User: The target is a flavodoxin family protein from Megasphaera, possibly a single domain of it: MNAIVVYSSQTGRTKQIAQAVVSGLPEGTPCVSVDEMPKDLSGYDCVFVGFWSDKDQADPKGQEALRQIKNDNVAVFCNPS
The starting antibody Fv is: VH: QVQLVQSGAEVKKPGESVKVSCKASGYSLIHSFVHWVRQAPGQGLEWMGWIHILVNLIQYNEKFKGRVTITADKSTSTAYMELSSLRSEDTAVYYCARDTEEDIYWGQGTTVTVSS VL: DIQMTQSPSSLSASVGDRVTITCKASQNIDSYLAWYQQKPGKAPKLLISSASNLGSGVPSRFSGSGSGTDFTLTISSLQPEDFATYFCQQMYSSPHTFGQGTKVEIK
How does it sit?

Advisor: I number each chain sequentially, marking heavy and light residues H: and L: and leaving target residues unprefixed. The Fv straddles the helix running from P60 to Q68. H:F33 lies against Q63, L66 and R67, while H:D99 and H:E102 form salt bridges with R67 and K70. H:L54, H:V55 and H:L57 cover strand residues F51, V74 and V76. H:H31 reaches the loop after the helix, and the light chain meets Q57, P60 and E64. All structures and binding effects here are computed, not measured, and may be mistaken.

User: Does H:S32->A damage the interface?

Advisor: No, binding likely holds. Neither side chain has a lasting target contact, so the hydroxyl seems dispensable. The parent, our best design so far, stays.

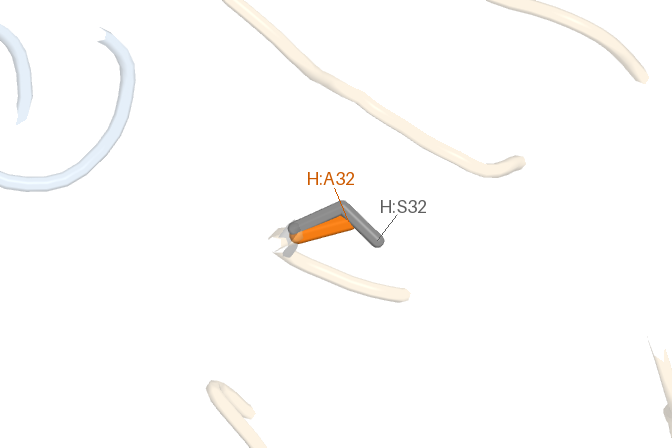
H:S32->A, with the old side chain gray and the new orange; target residues, blue in these close-ups, are too distant to appear. Here and below, any dashes link polar atoms that lie close in one sampled model; only those that persist from model to model count as bonds in the text.

User: Is H:F33->Y + H:L57->A an improvement or a regression?

Advisor: A large predicted regression. In the parent, H:F33 rests against the helix and H:L57 against F51, but this candidate cannot be placed reliably. Burying a hydroxyl or losing hydrophobic cover could each be responsible.

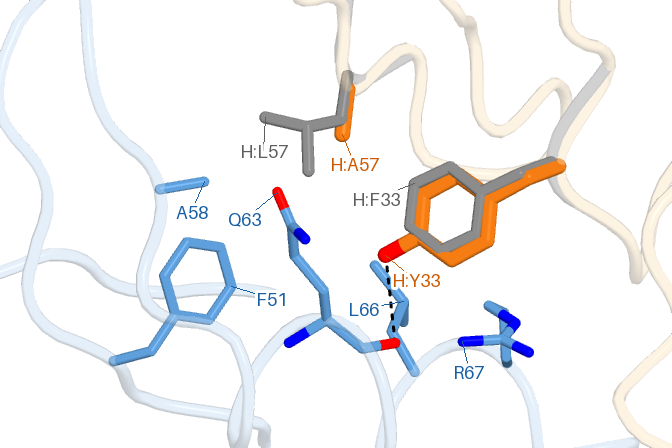
H:F33->Y + H:L57->A with F51, Q63, L66 and R67.

User: Does H:L54->Y reduce affinity?

Advisor: Yes, predicted affinity falls sharply. Leucine nestles against D72 and V74, whereas tyrosine leaves the binding mode uncertain. Its ring may be too bulky.

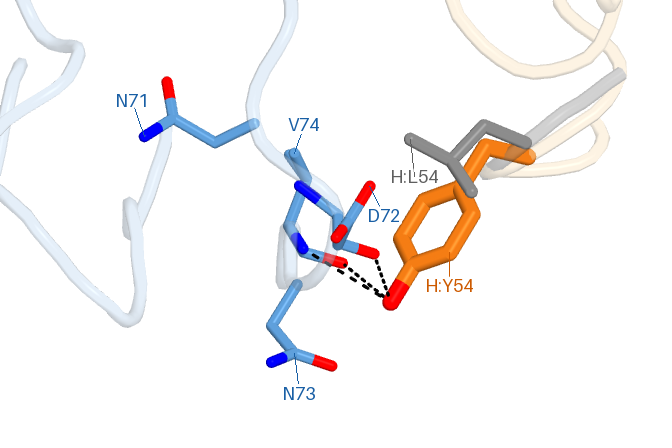
H:L54->Y with N71, D72, N73 and V74.

User: Does H:L54->A harm the interface?

Advisor: Yes, binding likely suffers, though less than with tyrosine. Again no dependable placement emerges. Alanine is probably too short to replace leucine against V74.

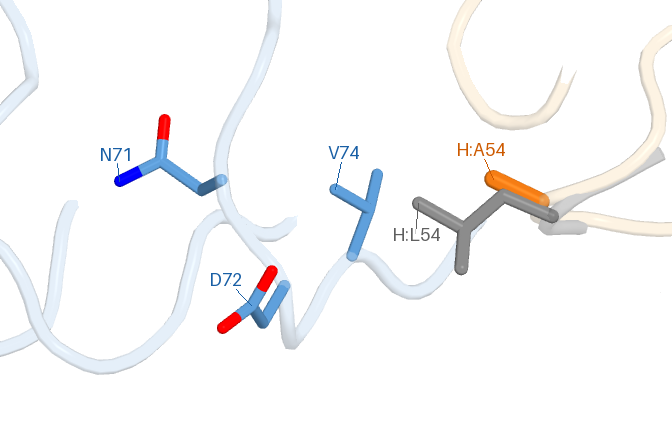
H:L54->A with N71, D72 and V74.

User: Is L:Y92->F better or worse than the parent?

Advisor: Neither; it is predicted to perform on par. Both rings lie against P60, suggesting the hydroxyl adds little. Tyrosine stays.

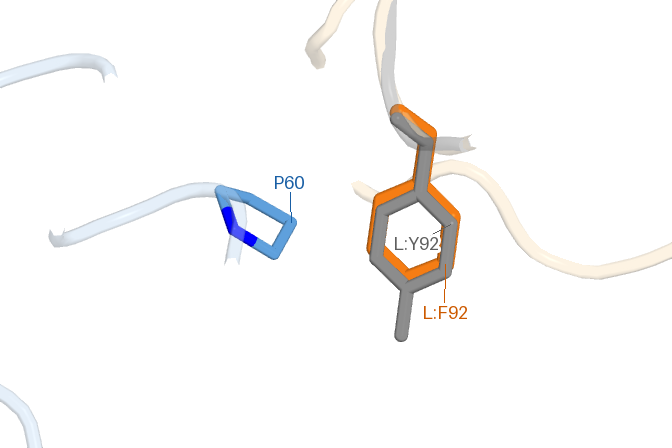
L:Y92->F with P60.

User: Does H:H31->S lower affinity?

Advisor: Yes, predicted affinity drops steeply. Histidine leans on K70 and hydrogen-bonds to D72 and the backbone of K70 and N71. Serine probably cannot span that network, and the model finds no convincing arrangement.

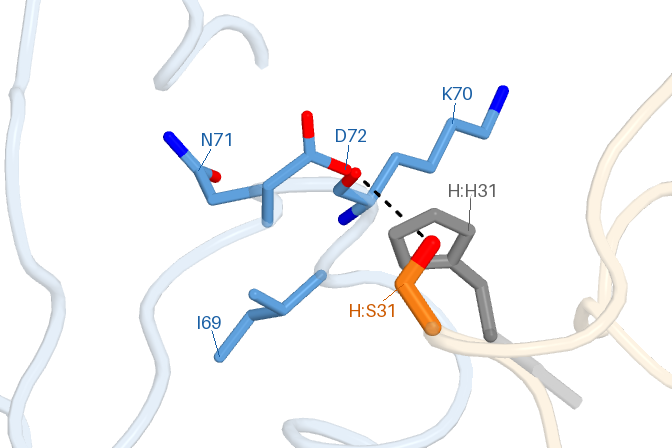
H:H31->S with I69, K70, N71 and D72.

User: Does H:Q59->T damage the interface?

Advisor: No, it likely benefits binding. Threonine keeps glutamine's contact with Q57 and adds a hydrogen bond to the D56 backbone, although L:S94 loses its backbone bond to Q57. A short hydroxyl side chain seems to suit this loop. This becomes the parent.

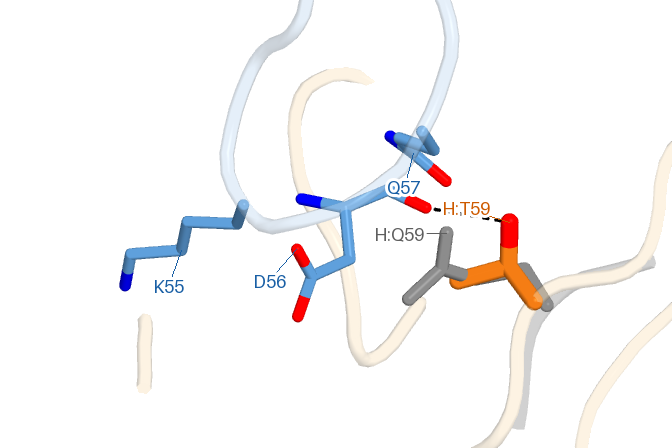
H:Q59->T with K55, D56 and Q57.

User: Is H:T59->D a step forward or back?

Advisor: A step back, by prediction. Aspartate loses the D56 bond and only grazes Q57, which also loses contact with L:S94 and its hydrogen bond with L:H96. A carboxylate cannot donate as threonine does, and D56 may repel it.

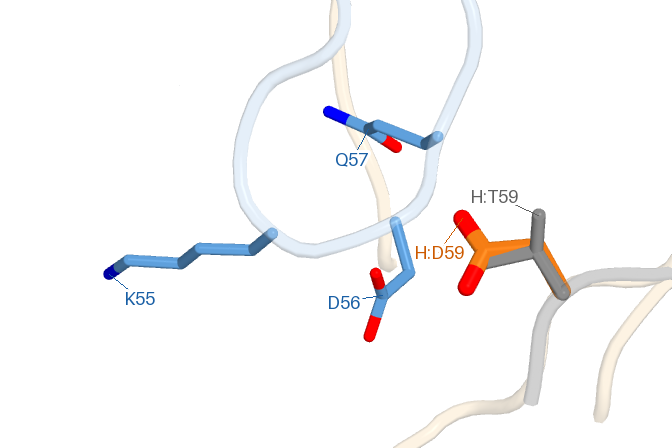
H:T59->D with K55, D56 and Q57.

User: Does H:I30->T + H:V55->L reduce affinity?

Advisor: Yes, modelled affinity decreases. H:T30 gives up a faint touch on D72. H:L55 keeps V74 and V76 and reaches L66, but H:F33 loses Q63 and H:L57 loses F51. Leucine may displace its neighbours, though neither mutation is isolated.

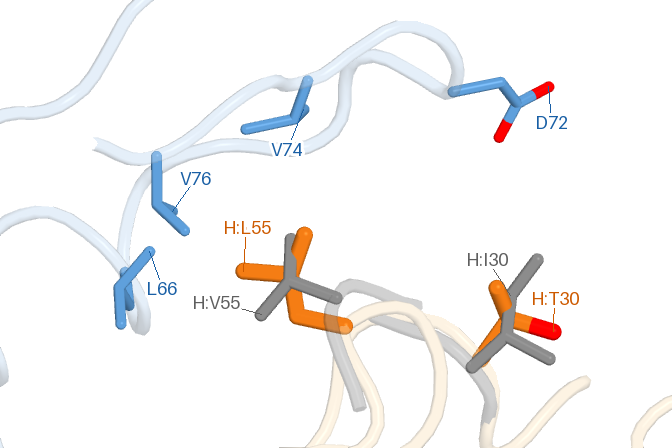
H:I30->T + H:V55->L with L66, D72, V74 and V76.

User: Does H:L54->F hurt the interface?

Advisor: Yes, binding likely suffers badly, with no trustworthy complex to examine. Both aromatics fare poorly and alanine also falls short, so the spot beside D72 and V74 seems sized for leucine.

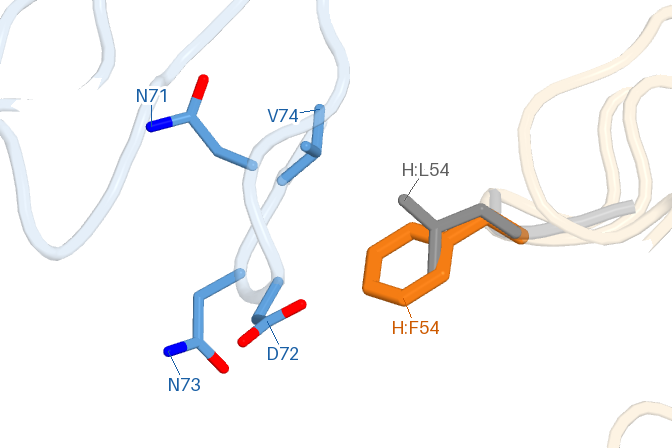
H:L54->F with N71, D72, N73 and V74.

User: Is H:E101->I an improvement or a regression?

Advisor: A predicted improvement. Both residues lie against R67 and Q68, so the contacts alone don't explain it. Glutamate forms no salt bridge here, and isoleucine may better suit those side chains' hydrocarbon stems. It joins the parent.

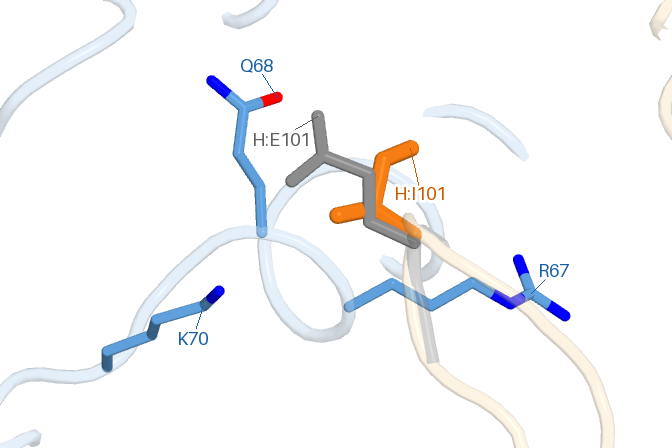
H:E101->I with R67, Q68 and K70.

User: Does H:D99->E weaken affinity?

Advisor: Yes, affinity is predicted to decrease. The contact and salt bridge with R67 survive, but H:H52 loses its hydrogen bond to the L66 backbone. The extra methylene may shift the fit against the helix.

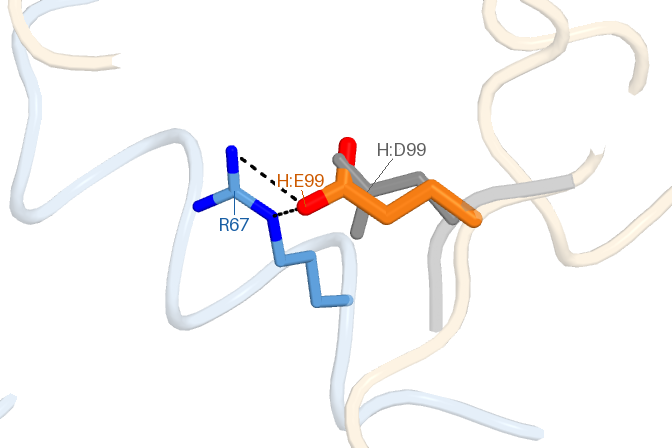
H:D99->E with R67.

User: Does H:I58->M + L:S94->D damage the interface?

Advisor: Yes, binding likely suffers. Methionine loses isoleucine's slight contact with D56. Where serine brushes K55 and Q57, L:D94 settles against Q57 and bonds through its backbone. However, the H:H52 bond to L66, the L:H96 bond to Q57 and L:Y32's packing against E64 disappear. This candidate cannot apportion the blame.

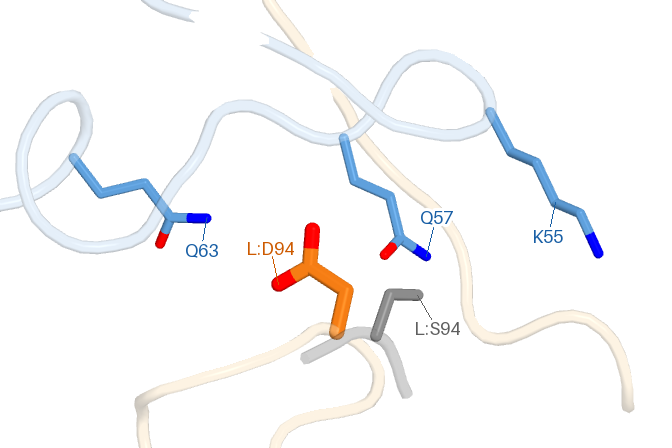
L:S94->D with K55, Q57 and Q63.

User: Is L:Y32->H better or worse than the parent?

Advisor: Neither; predicted binding is comparable. Tyrosine covers P60 and hydrogen-bonds to E64, while histidine merely skims P60. The H:E102 salt bridge to K70 is among further losses, and L:S93 gains contact with K55. The contacts don't explain the tie, and tyrosine stays.

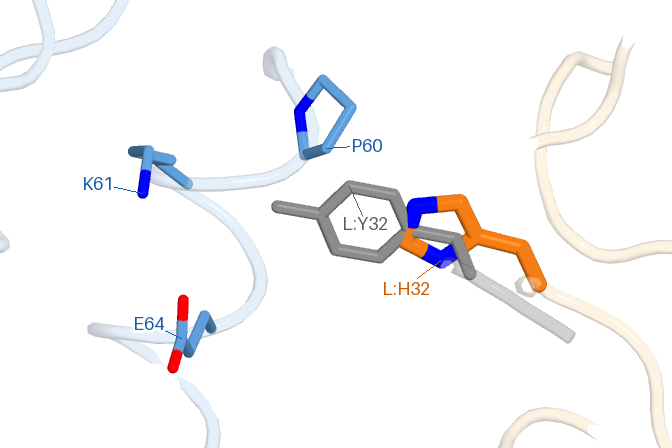
L:Y32->H with P60, K61 and E64.

User: Does L:S94->D alone reduce affinity?

Advisor: Yes, predicted affinity decreases even without H:I58->M. Aspartate again engages Q57 more closely than serine, but the H:T59 bond to D56, the L:H96 bond to Q57 and L:Y32's packing against E64 are lost. Added negative charge may unsettle a loop already carrying D54 and D56.

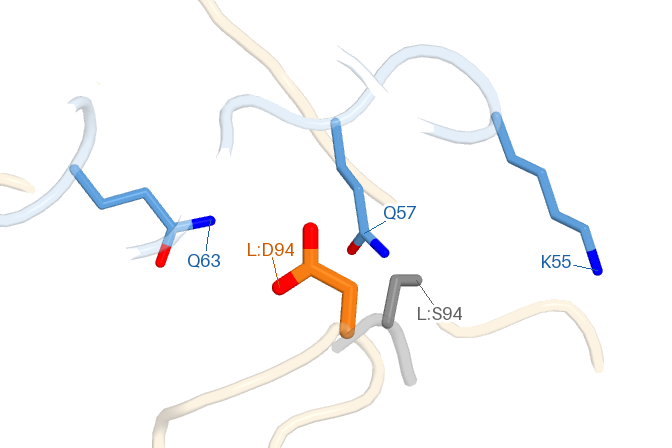
L:S94->D with K55, Q57 and Q63.

User: Does L:D30->G + L:H96->N harm the interface?

Advisor: No, it likely benefits binding. Light position 30 has no stable target contact either way. L:N96 gives up histidine's packing against Q57 but keeps the hydrogen bond, and H:W50 gains its own bond to Q57. The smaller amide may make room, though neither mutation can be credited alone. Both enter the parent.

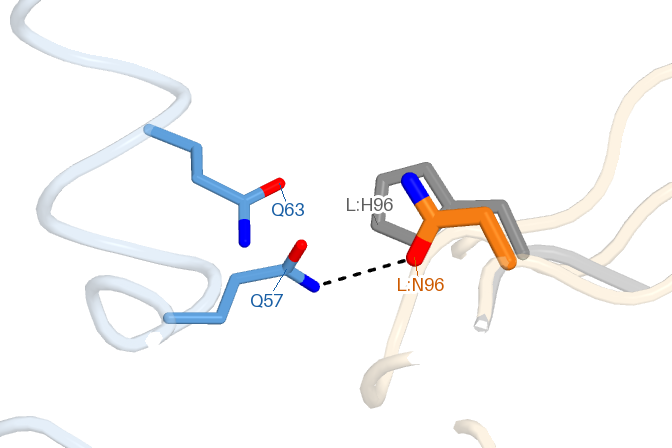
L:H96->N with Q57 and Q63.

User: Is H:H52->F + L:S93->T an improvement or a regression?

Advisor: Neither; it is modelled as on par. Phenylalanine stays against L66 but cannot make histidine's backbone bond. Threonine turns serine's glancing loop contacts into a hydrogen bond with D54, while H:D99 loses packing against R67 and H:E102 its salt bridge. Gains and losses may cancel, and the parent stays.

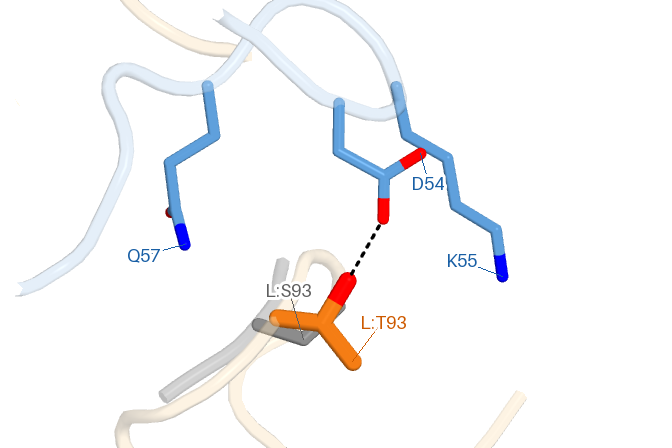
L:S93->T with D54, K55 and Q57.

User: Which design comes out best?

Advisor: The one carrying H:Q59->T + H:E101->I + L:D30->G + L:H96->N: VH: QVQLVQSGAEVKKPGESVKVSCKASGYSLIHSFVHWVRQAPGQGLEWMGWIHILVNLITYNEKFKGRVTITADKSTSTAYMELSSLRSEDTAVYYCARDTIEDIYWGQGTTVTVSS VL: DIQMTQSPSSLSASVGDRVTITCKASQNIGSYLAWYQQKPGKAPKLLISSASNLGSGVPSRFSGSGSGTDFTLTISSLQPEDFATYFCQQMYSSPNTFGQGTKVEIK
It is predicted to bind far better than the start, with a confidently modelled interface.

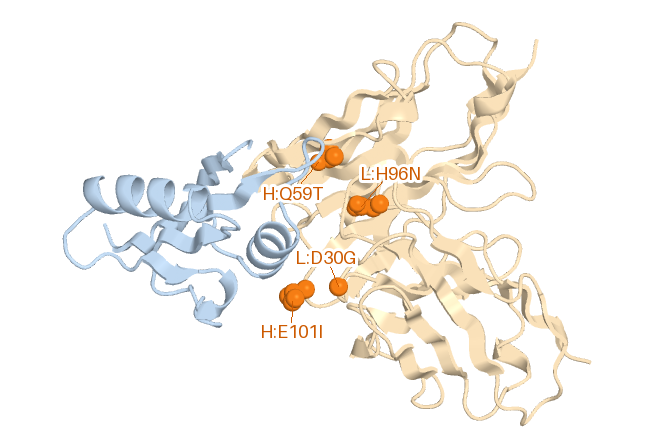
The final complex, with the target pale blue, the binder pale orange and the changed side chains as orange spheres.

User: What does this target want from a binder?

Advisor: The predictions favor a closely fitted hydrophobic core: leucine at H:54, with H:V55 and H:L57 over the strands and H:F33 against the helix, though those three change only in paired mutations. They favor histidine at H:31 for the K70 to D72 loop, aspartate at H:99 for R67, and nonpolar isoleucine at H:101 beside R67 and Q68. Around D56 and Q57, they prefer neutral hydrogen-bonding groups: threonine at H:59 and asparagine at L:96, the latter seen only alongside L:G30. H:32, L:32 and L:92 tolerate the substitutions tried.

They argue against aromatics or alanine at H:54, serine at H:31, a longer acid at H:99, and aspartate at H:59 or L:94.